Tuning a minibinder for adenylyl-sulfate kinase

The target is adenylyl-sulfate kinase from Actinomycetes, an enzyme of sulfate activation.

Target sequence: MLVVFGGLPGVGKTTLSRQVAQRLGATWLRVDALEAAMWRVGLPRDGAVGLAAYSVAHAAAAGQLALGGLVVVDAVNPVEEARQGWRDLAAAQDVPLRLVEVVCSDEAEHRRRVEQRRPEPDQPTTPTWSDVAGLRYDPWHGDRLTVDAAAGSDGCVDNVLAYCGR

Starting binder, 77 residues: SPFLTLFLFFFRINGYDGLEEAKRQGMDDEEAAEYLMTRDPSFRAVLDAYAADIGSAEEARRVMRSSFDRLLAEARA

Computed backbone of the complex, before any changes:
């Protein structure tokens, strides 16, 4: 089974995806952490490195899925083409797909989370609210679960697990 | 192909911004598209990876050029 999270920075998707991965015993793949690892070894902060992080996540997910493993992916997934890439992977591997759209319906809380976020080794830079507000982000279409993490991610975990048939 | 989807993803994120930057430097629409396809390190890297995946540099260039032509047409609408 492939479980893929999407959402704007600061909506709470990383906390939620980590908790779901722990509960499933799944391999947890964070695209932002993969990208930061590439910067760490001297690769530039550009769009090709951003794409490479998704490509590496696809390859790692494919390997785990081929072994019968459970995979949870944490990424912004900002455009339909990014989301379609995970559909194509799940279809190629002949495994169930679960797409989880994470939103924060409370804009003031969302802004507060973005502005209060501190750099970490696997995320050495954090976007400003202006960066998040200006991010190219398509509406979601098609089969998915939408979860609202405005009150925090803890209440969302059981909903995602039920959506995964767990 | 998985690379076609990733190529289109890259283009959706970076295509408009790349064209706008080239045009700010004084290029027209045609010059901007050609510059990105031939000179921009990120677009070149993605184009080369897609060309390798499908086994055809010529077809990969046609697909990328068509994608720029579509964006330019949308910007004029």
């Amino acid at each position: 089974m492939l479980v893929v999270f999407g959402g704007l920075p600061g909506v709470g998707k990383t906390t939620l995806s980590r908790q779901v991965a722990q509960r499933l015993g799944a391999t947890w793949l964070r695209v932002d952490a993969l990208e930061a690892a590439m910067w760490r070894v001297g690769l530039p902060r550009d769009g090709a490195v951003g794409l490479a992080a998704y490509s590496v996540a696809h390859a790692a997910a494919a390997g785990q899925l081929a072994l019968g493993g459970l995979v949870v992916v944490d990424a912004v997934n900002p455009v339909e083409e990014a989301r379609q890439g995970w559909r194509d992977l799940a279809a190629a591997q002949d495994v169930p797909l679960r797409l989880v759209e994470v939103v924060c319906s409370d804009e003031a809380e969302h802004r507060r989370r973005v502005e209060q976020r501190r750099p970490e080794p696997d995320q050495p830079t954090t976007p400003t609210w202006s960066d998040v507000a200006g991010l190219r982000y398509d509406p979601w279409h098609g089969d998915r679960l939408t979860v609202d993490a405005a009150a925090g991610s803890d209440g969302c975990v059981d909903n995602v697990l039920a959506y995964c048939g767990r | 192909s998985p690379f076609l989807t990733l190529f289109l993803f890259f283009f959706r994120i970076n295509g408009y911004d790349g064209l706008e930057e080239a045009k700010r430097q004084g290029m027209d629409d045609e010059e901007a598209a050609e510059y990105l396809m031939t000179r921009d390190p990120s677009f070149r890297a993605v184009l080369d990876a897609y060309a390798a995946d499908i086994g055809s540099a010529e077809e990969a260039r046609r697909v990328m050029r068509s994608s720029f032509d579509r964006l330019l047409a949308e910007a004029r609408a």

The site spans two helical stretches of the target, G47 to H58 and E81 to D88, plus loop residues D46, P78, V79, R136 and D138. The binder meets it with helix 1 and part of helix 3. Every structure and binding outcome here is computed, not measured.

Each variant is built on the running best and compared with it. Changes are always in the binder, and target residues are marked as such.

1. In helix 1, F9 rests against target Y54, P78, V79, E81 and A82, and I13 against target P78 and V79. N14 grazes target G47, and Y16 meets target R136. How do F9I, I13Y, N14Y and Y16Q rate together? Prediction: harmful, most likely. The variant finds no reliable placement on the target. Losing the broad F9 ring may matter, but four changes share the blame.

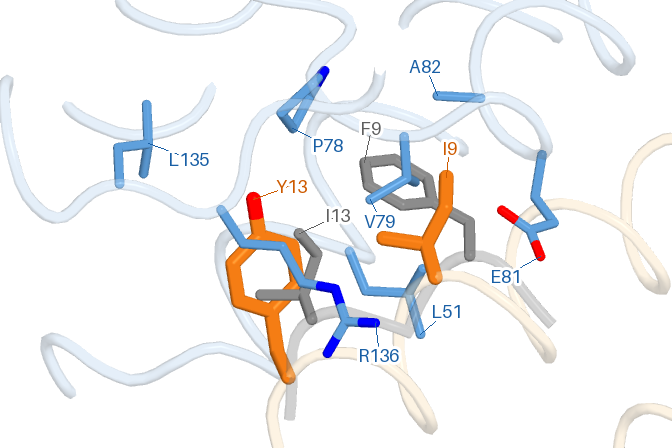
F9I and I13Y near target P78, V79 and E81, with old side chains gray, new ones orange and target residues blue. Dashes in these pictures mark polar contacts in a single prediction; the description keeps to bonds found in a majority of the models.

2. T5 hydrogen-bonds to target D88 and touches target E81, Q84 and G85, while L6 lies on target L51 and S55. I13 and Y16 contact the target's loops as before. With T5R, L6I, I13L and Y16N, is binding tightened or loosened? Prediction: loosened, by the look of it. No clear binding mode emerges. A long arginine may be unable to reproduce threonine's close hydrogen bond.

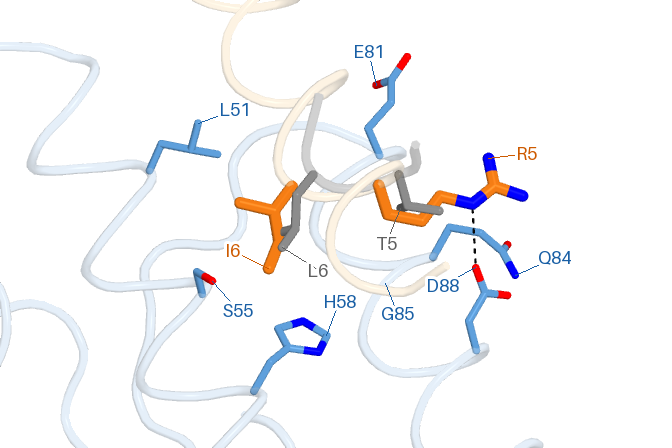
T5R and L6I near target L51, S55, Q84 and D88.

3. R12, in helix 1, forms salt bridges with target E81 and D138, and T5, F9 and I13 have their starting contacts. True or false: T5H, F9M, R12D and I13E weaken binding. Prediction: true, it becomes weaker. The pose is uncertain, but two new acids near the target's own plausibly cause repulsion.

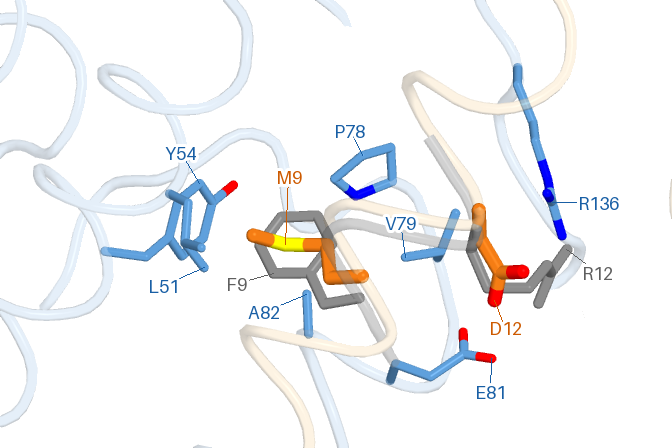
F9M and R12D near target Y54, V79, E81 and R136.

4. A45, in helix 3, has no lasting contact with the target. Would you keep A45T or drop it? Prediction: keep it; binding improves. T45 brushes target A48, and the binder's S42 and V46 now settle against that residue too. S42 trades its hydrogen bond to target D46 for packing, while T5 loses target G85 and R12 loses a backbone hydrogen bond to target R136. A snugger helix 3 seems to outweigh those losses. This becomes the running best.

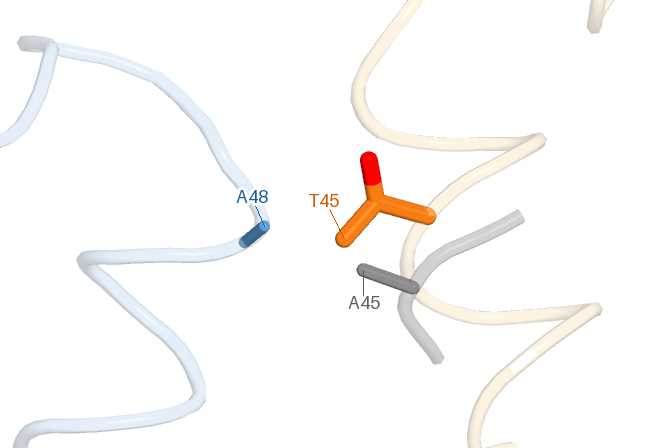
A45T beside target A48.

5. F10 lies against target G47 and L51, while its neighbor F9 covers the patch around target V79. Do F9V and F10W help or hurt? Prediction: they hurt badly. No dependable pose remains. Shrinking one ring to a short branch while enlarging the next probably spoils the fit.

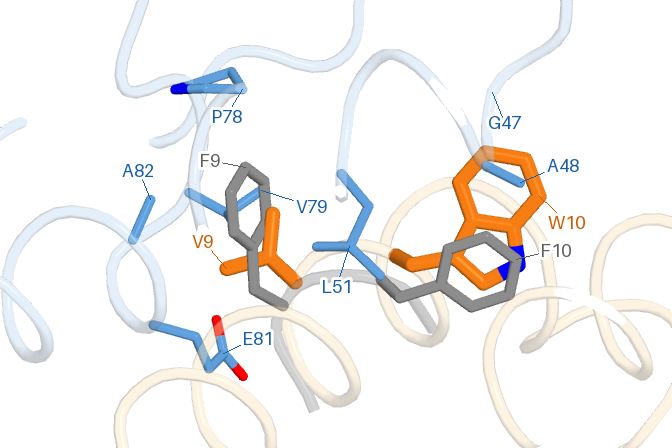
F9V and F10W near target G47, L51, V79 and A82.

6. F9 sits among target Y54, V79 and A82. Is F9W alone expected to keep, gain or lose binding? Prediction: likely to lose a great deal. The binder can no longer be placed with confidence. Aromatic character is apparently not enough, and tryptophan's double ring may be too big for this spot.

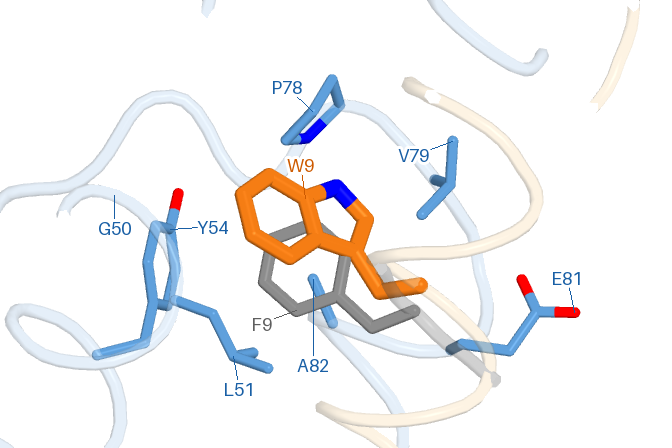
F9W among target L51, Y54, V79 and A82.

7. L6 and F10 both touch target L51, while Y16 skims target R136 and T45 skims target A48. How do L6W, F10D, Y16D and T45V rate? Prediction: very harmful, most likely. The complex has no settled arrangement. F10D is a reasonable suspect, since it puts a charge where a ring covered a hydrophobic leucine.

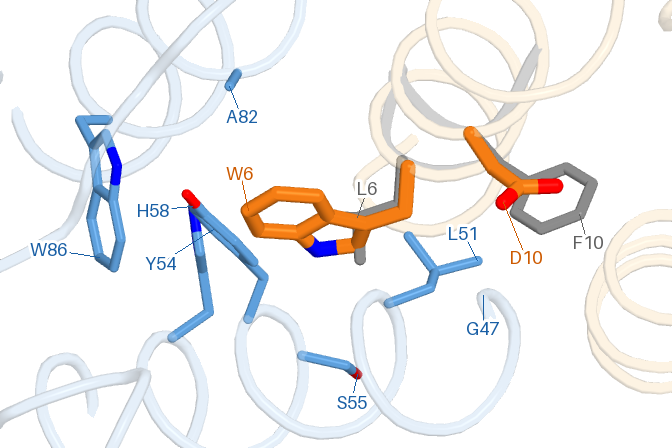
L6W and F10D near target G47, L51, Y54 and H58.

8. L6 touches target L51 and S55, and I13 touches target P78 and V79. K23 in helix 1 and A57 in helix 4 make no regular contact. With L6F, I13R, K23A and A57E, is binding tightened or loosened? Prediction: tightened, by the look of it. F6 keeps leucine's partners and adds target Y54 and H58. R13 holds only target P78, and F9 swaps that contact for target L51. A ring reaching the target's aromatic side chains is an appealing explanation, though L6F is not tested alone. All four changes carry forward.

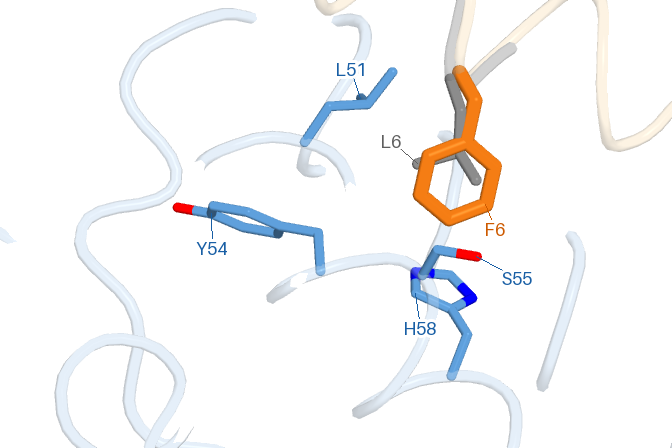
L6F beside target L51, Y54, S55 and H58.

9. G18 in helix 1 and T38 in helix 2 lie outside the interface. True or false: G18A with T38R weakens binding. Prediction: true, it becomes weaker. Neither new side chain engages the target, so the contacts offer no explanation.

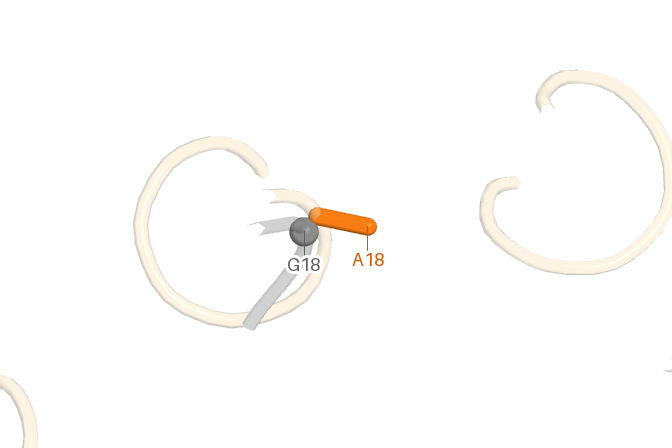
G18A, with no target residue close enough to draw.

10. F6 spans target L51, Y54, S55 and H58, and R13 meets target P78. S42, in helix 3, sits against target D46 and A48, while F11 has no stable target partner. Would you keep or drop F6L, F11Q, R13H and S42E? Prediction: drop them; binding suffers greatly. No convincing pose appears. Removing the F6 ring and placing an acid beside target D46 could both contribute.

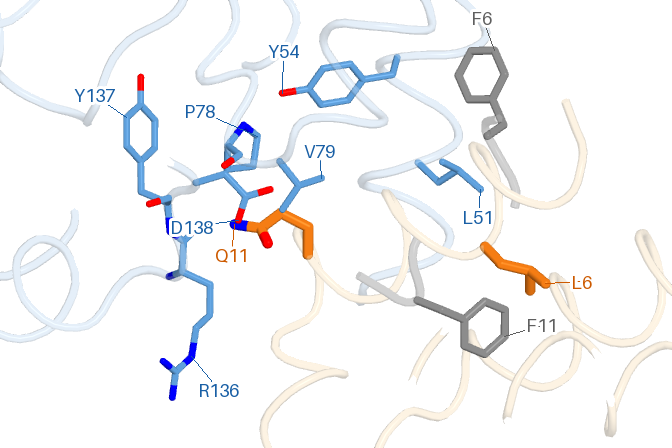
F6L and F11Q, overlaid on the earlier design's pose, with target L51, Y54, V79 and R136.

11. D28 sits in a binder loop, off the interface. Does D28T help or hurt? Prediction: it hurts. T28 makes no sustained target contact either, so the contacts leave the cause open. Aspartate often stabilizes turns, which might apply here.

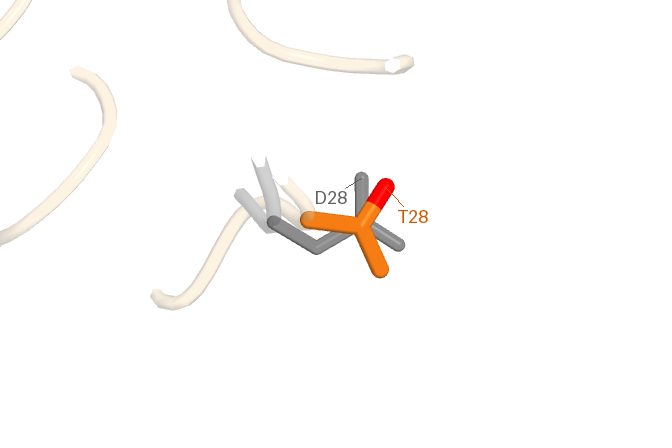
D28T, with no target residue in drawing range.

12. F6 and F9 now share target L51 and Y54. Is a variant with F6Y and F9W expected to keep, gain or lose binding? Prediction: likely to lose heavily. Its placement is unresolved. F9W was damaging by itself, so this says little about tyrosine at position 6.

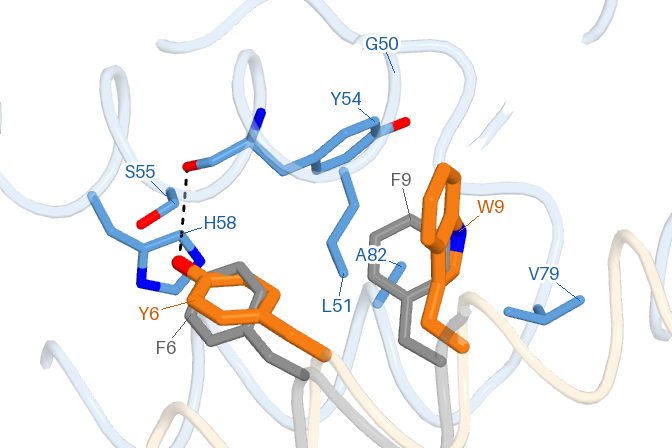
F9W and F6Y near target L51, Y54, H58 and V79.

13. F3 in helix 1 and R39 in helix 2 have no consistent target partners. How do F3A and R39K rate? Prediction: beneficial, most likely. Both replacements stay off the interface. The only new feature is that R12 lies near the like-charged target R136, which does not explain a gain. Both changes join the running best.

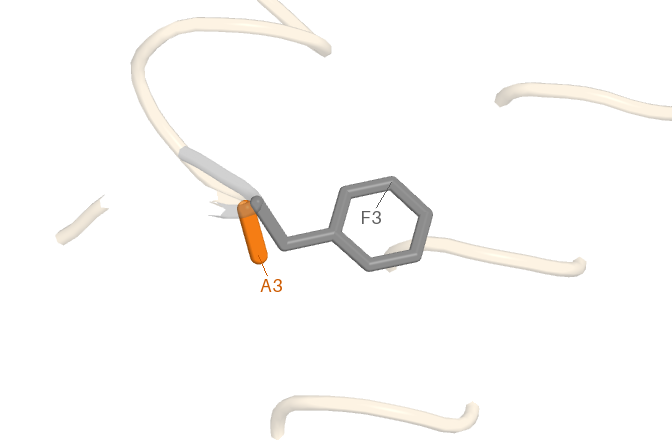
F3A, with no target residue near enough to show.

14. F9 contacts target L51, Y54, V79, E81 and A82, and R13 contacts target P78. D29 and Y35, in helix 2, are outside the interface. With F9L, R13V, D29F and Y35F, is binding tightened or loosened? Prediction: greatly loosened, it seems. There is no trustworthy pose to inspect. Leucine may fail to fill the space of the flat F9 ring, although the other changes could matter too.

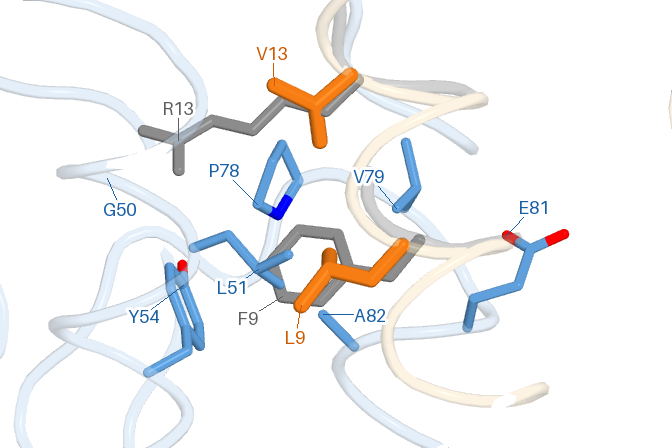
F9L and R13V near target L51, Y54, P78 and V79.

15. Y16 leans on target R136. F11 in helix 1, L47 in helix 3 and S66 in helix 4 lack steady target partners. True or false: F11L, Y16R, L47F and S66A weaken binding. Prediction: false, it becomes stronger. R16 still rests on target R136 despite their matching charges, the other three stay clear, and S42 adds target G47. Repacking within the binder might seat helix 3 better, but no single change can claim the credit. All four are kept.

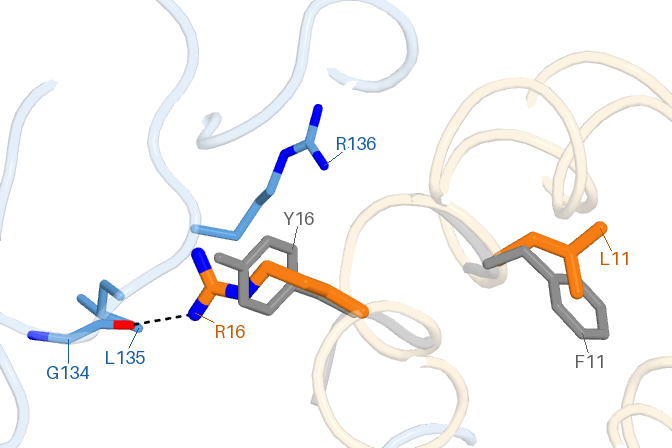
Y16R and F11L with target G134, L135 and R136.

16. F6 covers the patch around target Y54, L8 touches target E81, and R13 touches target P78. R12 lies on target V79 and forms a salt bridge with target E81. Would you keep or drop F6W, L8Q, R12E and R13K? Prediction: drop them; binding suffers severely. All four positions retain their packing partners. E12 even gains a salt bridge and a backbone hydrogen bond with target R136, but it also puts a negative charge beside target E81. That reversal is a plausible cause, perhaps compounded by the bulk of W6.

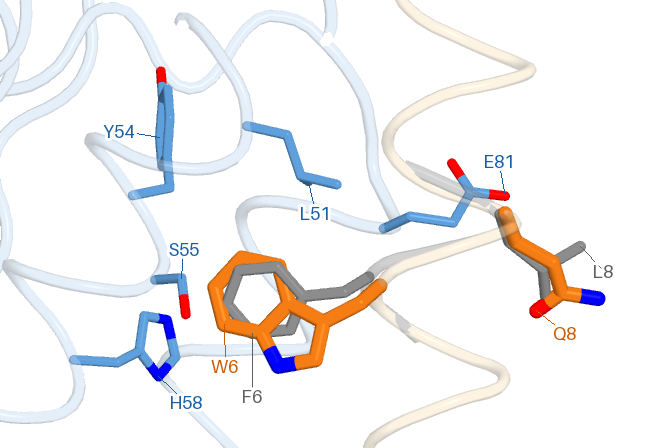
F6W and L8Q near target L51, Y54, H58 and E81.

The overall best is variant 15, predicted to bind far better than the start. It carries F3A, L6F, F11L, I13R, Y16R, K23A, R39K, A45T, L47F, A57E and S66A.

Final sequence: SPALTFFLFFLRRNGRDGLEEAARQGMDDEEAAEYLMTKDPSFRTVFDAYAADIGSEEEARRVMRASFDRLLAEARA

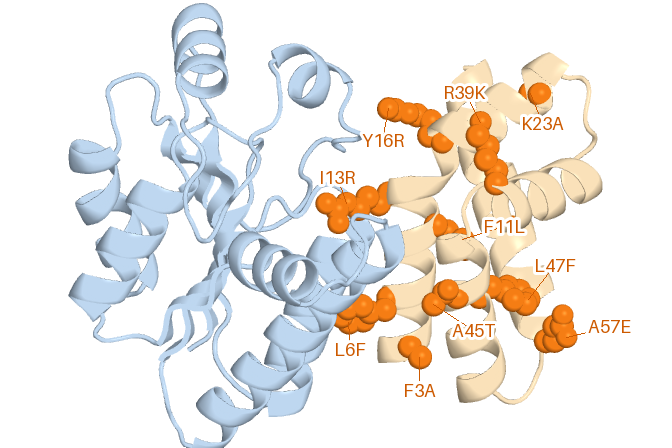
The final complex, with the target pale blue, the binder pale orange and side chains that differ from the start as orange spheres.

What does this target want? The predictions favor phenylalanines at binder positions 6, 9 and 10, gathered around target L51, with F6 reaching target Y54 and H58 and F9 reaching target V79 and A82. Polar contacts flank this core: the small hydroxyl-bearing T5 pairs with target D88, and the positive R12 with target E81. L8, R13 and R16 add packing against target E81, P78 and R136 respectively. On helix 3, the compact S42, T45 and V46 fit around target A48, and A45T is the only gain traced to a single change.

The predictions argue most directly against tryptophan at position 9 and, away from the interface, threonine at 28. Aliphatic side chains at 9 and acids at 10, 12, 13, 16 or 42 also look best avoided, though each appears only alongside other changes.